Designing a nanobody against a Lactobacillaceae GTP cyclohydrolase

A loop aspartate stands out on the target, a GTP cyclohydrolase from Lactobacillaceae: a tyrosine, a leucine and an arginine of the starting nanobody all converge on it. Every structure and binding outcome here comes from prediction, and none from experiment.

Target sequence: MFENNRNRFATYGVIAQIPGELIDQVWSIIDNNLQGIFPLGQTLAFQLTNHNGTISYDYIQDNDVVASFDTDFPSDPGYPDLLLAYDDGENQTILLPDEANNN

Starting nanobody: QVQLVESGGGLVRPGGSLRLSCAASGSLSNFEIMGWYRQAPGKQRELVARILSSGNTKYADSVKGRFTISRDNAKNAVYLQMNSLKPEDTAVYYCNALQLKGPLLYYWGQGTQVTVSS

Predicted starting complex, target first:
């Protein structure tokens, strides 16, 4: 799952709430820090935290936070608290949890 | 059908305490992430507290030290103990649950009103 040979997208809801640089960081973490290190299922979850004024991504797997990745990007209270990445076998998409369960 | 049902809201004086409960129907031990959000009139919904099935927790800065989230996996339940309540805590509180393994499932409760007022 999440091999970098498929089309990659972010929903409009994600694009409207966070800068493209933070979206790109999610893909970089998947490709460079998770792939080949953790078994990756169909849905990945990333908790956004304020770490001393900048955003950190907490990767959640196996019912816990298993890795954390600092960014140098400033925190903003308007950012979502959680992002998902979903691989349907054809396309890979970053989405908000509220955008799940759409039939 | 799966439903999340909140209870324990009400009217309380500043400095008081309330305990919110949220129960899910059926055996839903597959929810890796459960939590509480709140929405005050004219404001956006915000995360209050989150708990993973491992027991790992996260709190909003505005409630840290006053609120405690817990869960009972055997009862498919999550709780929020709210101490030292302030008028600023007045909001509708929503239970939330997310399943990641297997089908992606994301549920909200209907909400319970908490009012902190003299």
């Amino acid at each position: 799952m999440f091999e970098n040979n498929r089309n990659r997208f972010a929903t409009y809801g994600v694009i409207a709430q966070i800068p493209g640089e933070l979206i790109d960081q999610v893909w970089s973490i998947i490709d460079n820090n998770l792939q080949g290190i953790f078994p990756l299922g169909q849905t990945l979850a990333f908790q956004l935290t304020n770490h001393n004024g900048t955003i950190s991504y907490d990767y959640i797997q196996d019912n816990d936070v298993v890795a954390s990745f600092d960014t140098d990007f400033p925190s903003d209270p308007g950012y979502p608290d959680l992002l998902l990445a979903y691989d349907d076998g054809e396309n890979q998409t970053i989405l908000l949890p509220d955008e799940a369960n759409n039939n | 059908q799966v439903q999340l049902v909140e209870s324990g809201g009400g009217l309380v004086r500043p400095g008081g305490s309330l305990r919110l409960s949220c129960a899910a129907s059926g055996s839903l031990s597959n929810f890796e992430i459960m939590g509480w959000y709140r929405q005050a009139p004219g404001k956006q919904r915000e995360l209050v507290a989150r708990i993973l099935s491992s027991g790992n927790t996260k709190y909003a800065d505005s409630v840290k030290g006053r609120f405690t989230i817990s869960r009972d996996n055997a009862k498919n339940a999550v709780y929020l103990q709210m101490n030292s309540l302030k008028p600023e805590d007045t909001a509708v509180y929503y239970c939330n649950a997310l399943q990641l393994k297997g089908p992606l499932l994301y549920y909200w409760g209907q909400g319970t009103q908490v009012t902190v007022s003299s």

Numbering is sequential along each chain and follows no antibody scheme. The aspartate is target Asp81, met by binder Tyr37, Leu47 and Arg50. The binder's CDR2 loop lies against target Ile60, Asn63 and Asp64, while CDR3 reaches target Thr43, Ala45, Asp62, Leu84 and the helix around Pro97. Each variant is built on the baseline, the best design so far.

Is S53Y/L100Y predicted to bind more tightly or more loosely than the starting design?

Result: Far more loosely. Binder Ser53 hydrogen-bonds to target Asn63, and binder Leu100 rests on target Ala45. The tyrosines may crowd these spots, but the variant has no reliable modelled complex to inspect.

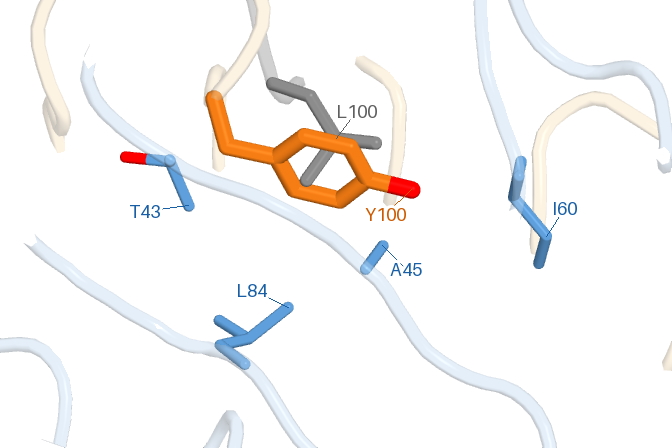
L100Y, with the old side chain in gray, the new in orange, and target Thr43, Ala45, Ile60 and Leu84 in blue. Here and below, any dashes link polar atoms that lie close in one sampled model; the text counts only contacts that most of the models share.

Which prediction fits K101G: stronger binder, weaker binder or no change?

Result: Weaker binder. Gly101 forms backbone hydrogen bonds with target Gln42 and Thr43, but the lysine's salt bridge to target Asp62 disappears, and binder Leu104 leaves target Thr43 and Leu84. The new bonds apparently cannot repay those losses.

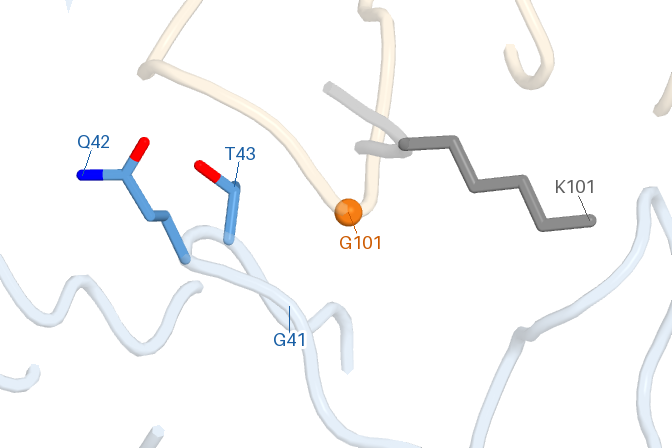
K101G near target Gly41, Gln42 and Thr43, with the old binder laid onto the new pose.

Is R50Y/Y106F bad news for predicted binding?

Result: Yes, it suffers greatly. In the baseline, Arg50 bonds to target Gln47 and Asp81, while Tyr106 lies against target Pro97 and Asp98. The variant cannot be placed with confidence. Losing the charge pair with Asp81 is a plausible cause, though neither replacement is isolated.

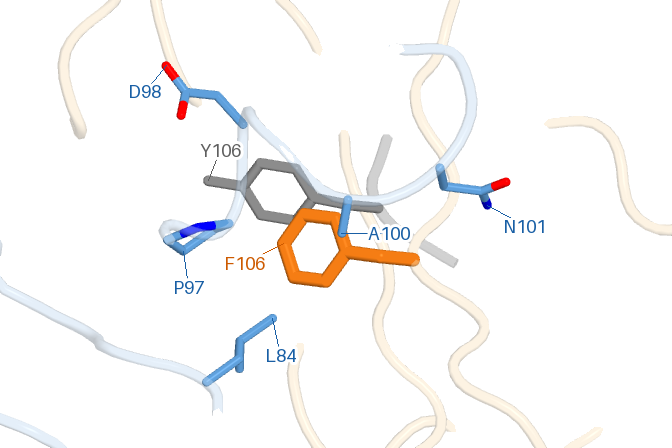
Y106F beside target Leu84, Pro97, Asp98 and Ala100.

Is Y106R expected to keep, gain or lose binding?

Result: Likely to lose a great deal. Arg106 trades the ring's packing for hydrogen bonds to the backbone of target Pro97 and Ala100. The nanobody shifts, and its Tyr37 leaves target Asp81, suggesting that the ring helps seat the binder.

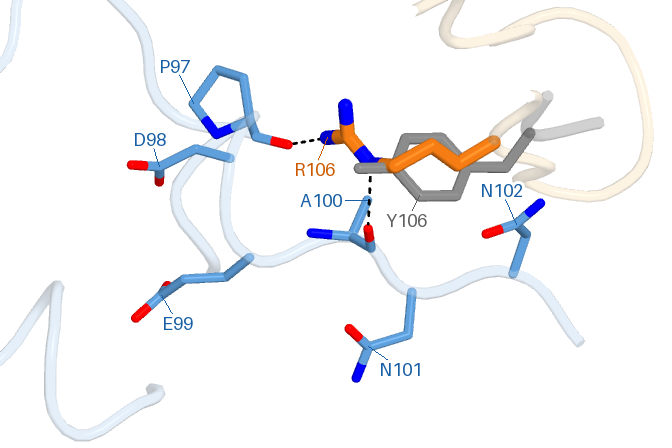
Y106R along target Pro97 to Asn102, with the old binder laid onto the new pose.

Relative to the baseline, is S54R/L104Q modelled as a tighter or a looser binder?

Result: Much looser. Binder Ser54 hydrogen-bonds to target Asn63 and Asp64, and binder Leu104 sits among target Thr43, Leu84 and Ala100. Glutamine may suit that largely nonpolar patch poorly, but no dependable arrangement emerges, and either replacement could be responsible.

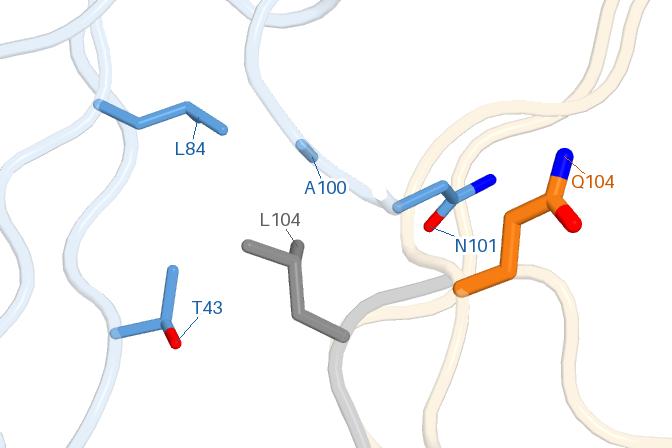
L104Q near target Thr43, Leu84 and Ala100, with the variant laid onto the earlier pose.

Does S53D/K101F belong with the stronger, weaker or unchanged predicted binders?

Result: Weaker, by a wide margin. Asp53 preserves the serine's contacts with target Asn63, whereas Phe101 only grazes target Asp62 and Asn63, and the salt bridge is gone. Both replacements make the binder more negative beside an acidic loop, which probably hurts.

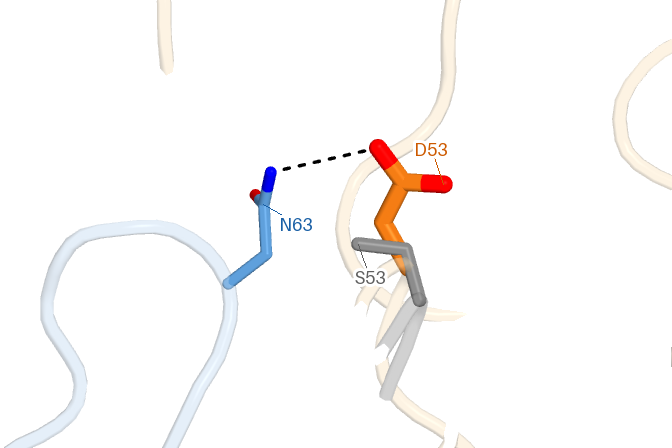
S53D beside target Asn63.

Does L100Y/Y106Q spell trouble for computed binding?

Result: Yes, serious trouble. Tyr100 reaches target Thr43 as well as Ala45, and Gln106 hydrogen-bonds to target Pro97 and Asp98. However, the ring at 106 is gone and other packing lapses, including binder Leu104 against target Thr43. The two effects cannot be separated.

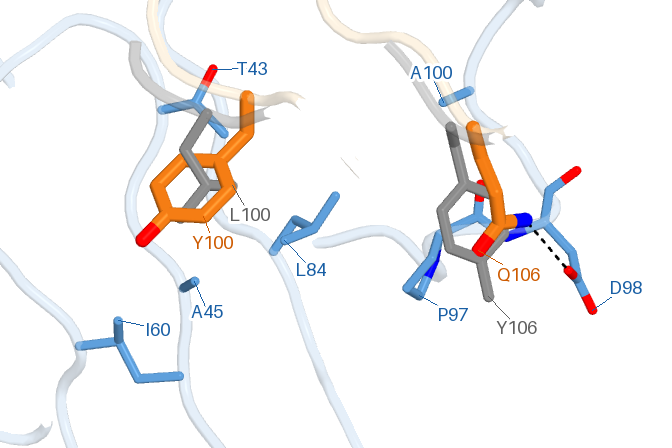
L100Y/Y106Q with target Thr43, Ala45, Pro97 and Asp98.

Should S54G/L100I be expected to keep, gain or lose binding?

Result: Likely to gain, and it becomes the baseline. Gly54 gives up target Asp64 but retains the backbone hydrogen bond to target Asn63. Ile100 adds target Thr43 to its Ala45 contact, and binder Ile33 meets target Ile60. Branching near the backbone may fit this strand better, although the glycine could equally contribute.

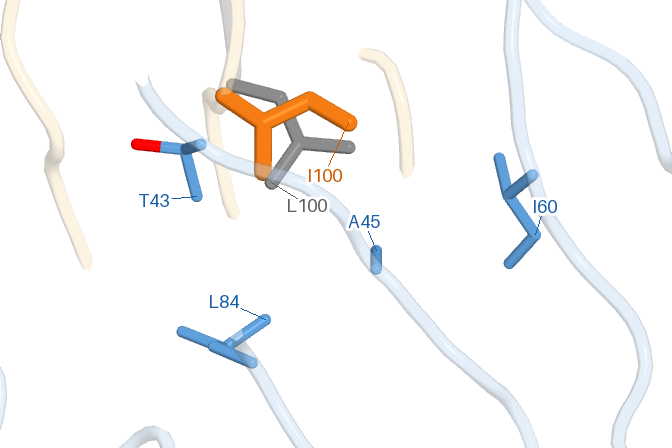
L100I among target Thr43, Ala45, Ile60 and Leu84.

Does G54R/Y106S tighten or loosen predicted binding?

Result: It loosens it sharply. Arg54 gains a salt bridge to target Asp64 but loses the backbone bond to target Asn63. Ser106 touches target Ala100 instead of covering Pro97 and Asp98. Either loss might outweigh the new charge pair.

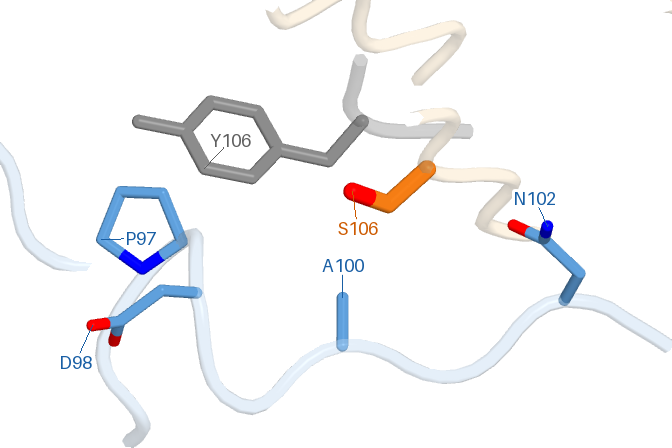
Y106S near target Pro97, Asp98, Ala100 and Asn102.

Is L105R/Y106I computed to be stronger, weaker or no different?

Result: Weaker. Arg105 leans on target Asn102, which leucine hardly reaches. Ile106 holds target Pro97 and adds Ala100, but gives up Asp98 and a backbone bond to Asn102. Isoleucine may be only a partial substitute for the ring, though the arginine could also matter.

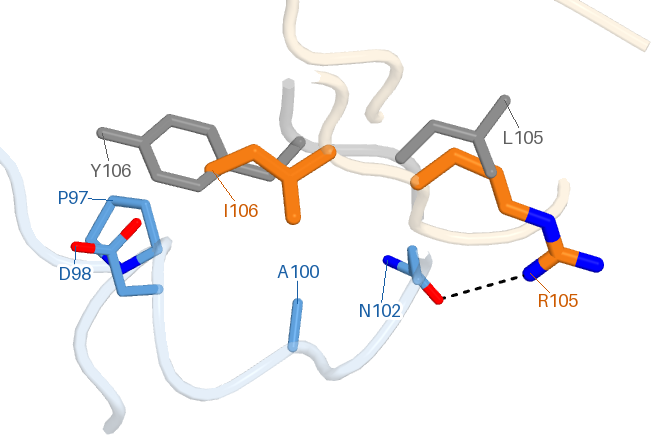
L105R/Y106I with target Pro97, Asp98, Ala100 and Asn102.

Is K58V/L104I bad news for modelled binding?

Result: No, it improves, and both replacements join the baseline. Val58 largely withdraws from target Gln47. Ile104 keeps target Leu84 and Ala100 and adds Thr43 and Tyr86, while binder Leu98 settles against target Pro97. Fuller nonpolar packing is a reasonable explanation, but the gain belongs to the pair.

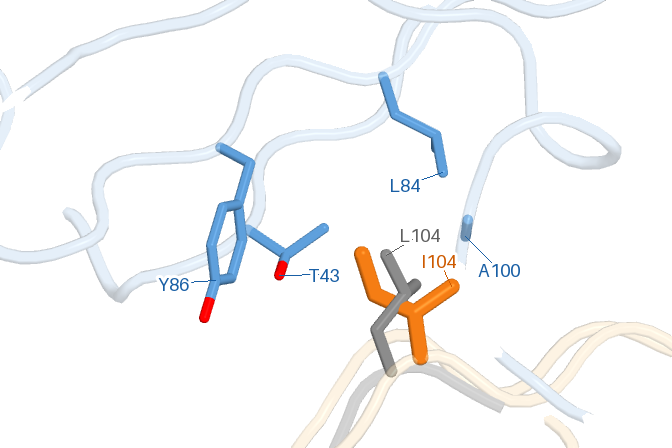
L104I among target Thr43, Leu84, Tyr86 and Ala100.

What is expected of G54S/Y106R: binding kept, gained or lost?

Result: Likely lost, to a large degree. Binder Gly54 bonds to the backbone of target Asn63, and binder Tyr106 covers target Pro97 and Asp98; the variant's position is too uncertain for comparison. The earlier Y106R result makes arginine the likelier culprit.

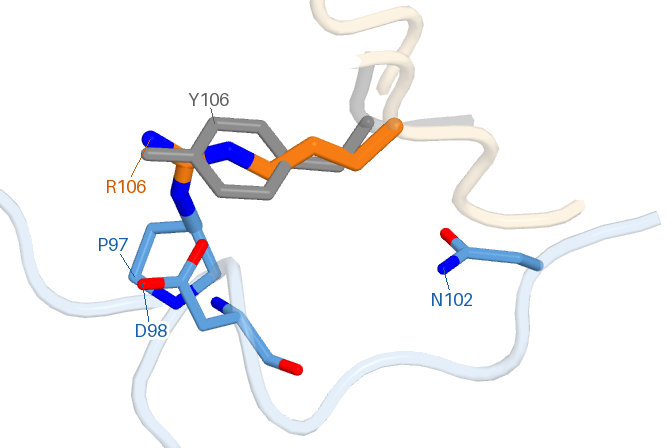
Y106R near target Pro97, Asp98 and Asn102.

Is L52Y predicted to be tighter or looser than the baseline?

Result: Far looser. Leu52 rests against target Ile60 and Asp64. Tyrosine keeps Ile60, reaches target Val65 and hydrogen-bonds to target Gln47, but binder Ile100 and Lys101 lose target Ala45 and Asp62, respectively. Extra bulk in CDR2 seems to disturb CDR3.

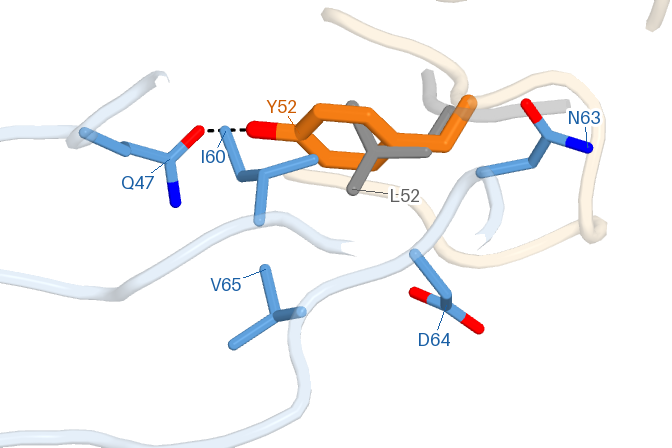
L52Y among target Gln47, Ile60, Asn63, Asp64 and Val65.

Where does prediction put L52D/I100G: stronger, weaker or unchanged?

Result: Much weaker. No trustworthy complex emerges. Aspartate would bring negative charge to where leucine meets target Ile60 and Asp64, and glycine removes the side chain covering target Thr43 and Ala45. Either could be costly.

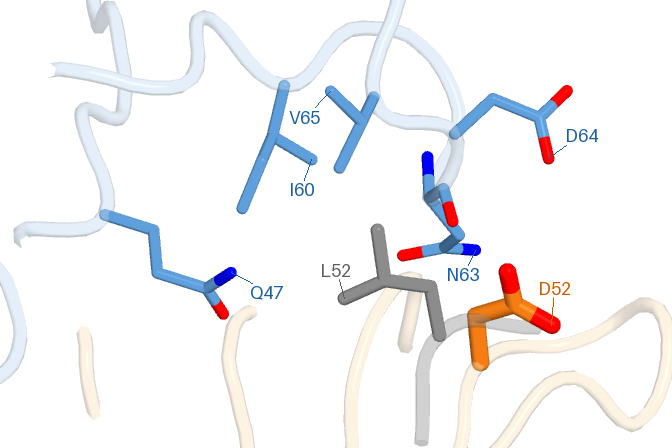
L52D near target Gln47, Ile60, Asn63, Asp64 and Val65.

Does G54H/I100Y harm predicted binding?

Result: Yes, it declines. His54 and Tyr100 keep their predecessors' contacts and add hydrogen bonds to the backbone of target Asp62 and Ile60, respectively. Binder Lys101, however, loses its salt bridge to Asp62, which may be worth more than the additions.

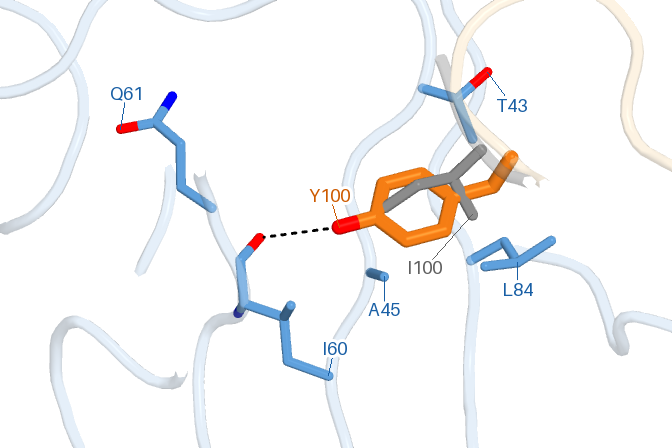
I100Y with target Thr43, Ala45, Ile60, Gln61 and Leu84.

On the present baseline, is Y106R alone expected to keep, gain or lose binding?

Result: Likely to lose heavily. Arg106 stays against target Pro97 and Asp98 and even forms a salt bridge with the latter, while binder Ile100 leaves target Ala45. These contacts do not readily explain so large a drop; a flat ring may simply suit proline better than a flexible, charged chain.

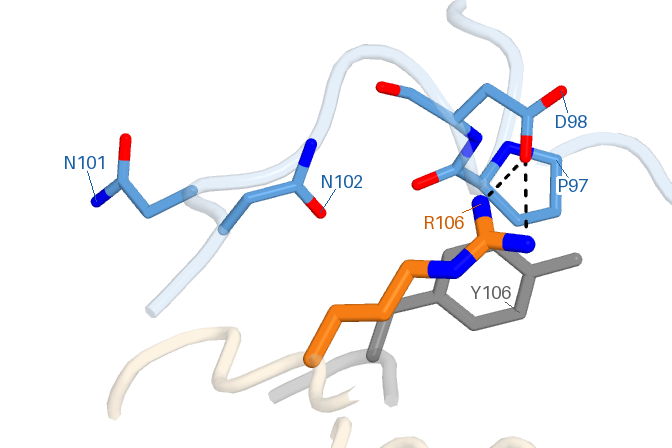
Y106R beside target Pro97, Asp98, Asn101 and Asn102.

Does S53T make a tighter or a looser binder?

Result: Neither; predicted affinity is about the same, and the baseline keeps serine. Thr53 still touches target Asn63 but no longer hydrogen-bonds to it, suggesting that this bond contributes little.

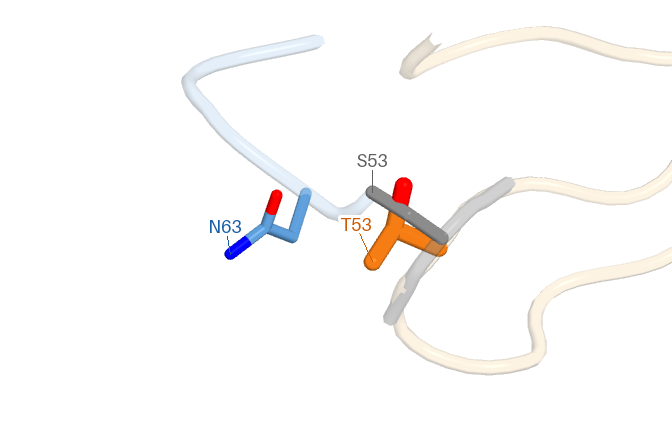
S53T beside target Asn63.

Does S53G count as stronger, weaker or unchanged in predicted binding?

Result: Stronger, and it becomes the baseline. Gly53 loses the hydrogen bond and scarcely contacts target Asn63, so the contacts do not explain the gain. Glycine may let the loop adopt a more comfortable backbone shape.

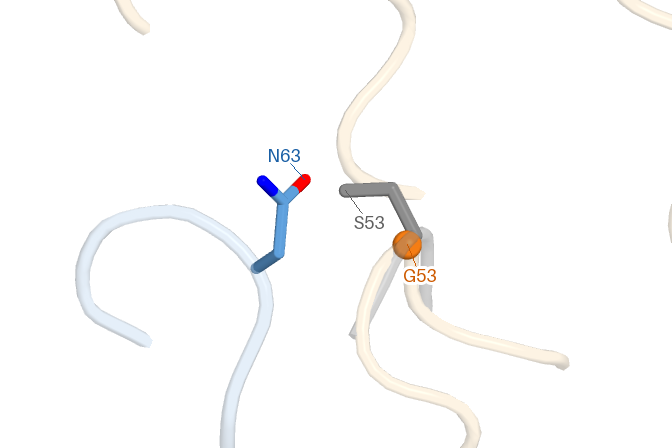
S53G beside target Asn63.

Is L98F bad news for computed binding?

Result: Yes, it suffers. Leu98 touches target Pro97, and phenylalanine extends to target Leu82 and Leu84 as well. Binder Ile104 loses Leu84, however, so the ring appears to compete with a neighbor for the same surface.

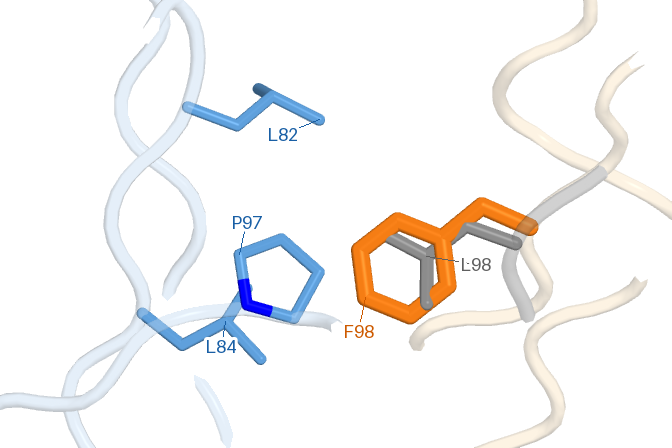
L98F among target Leu82, Leu84 and Pro97.

The best design overall is S53G/S54G/K58V/L100I/L104I, with a confidently modelled interface and far better predicted binding than the start.

Final sequence: QVQLVESGGGLVRPGGSLRLSCAASGSLSNFEIMGWYRQAPGKQRELVARILGGGNTVYADSVKGRFTISRDNAKNAVYLQMNSLKPEDTAVYYCNALQIKGPILYYWGQGTQVTVSS

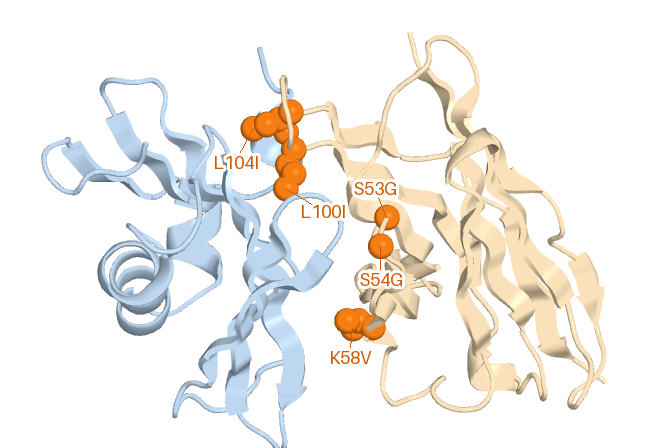
The final complex, with the target in pale blue, the binder in pale orange and side chains that differ from the start as orange spheres.

Against this target, the predictions favor medium-sized nonpolar side chains over the strands: binder Leu52 on target Ile60, binder Ile100 on target Thr43 and Ala45, and binder Ile104 on target Thr43, Leu84 and Tyr86. Each isoleucine arrives with a second replacement, so its own share is uncertain. At the helix, they favor binder Leu98 and Tyr106 against target Pro97. Beside target Asn63, they favor glycines at binder positions 53 and 54, with the backbone of 54 supplying the hydrogen bond. The favored designs also retain binder Tyr37 and Arg50 at target Asp81, and positively charged binder Lys101 at target Asp62.

The predictions argue against replacing binder Tyr106, removing the charge at 101, or introducing aromatic bulk at 52, 98 and, on paired evidence only, 100. They favor preserving the existing fit over adding hydrogen bonds or salt bridges at its expense.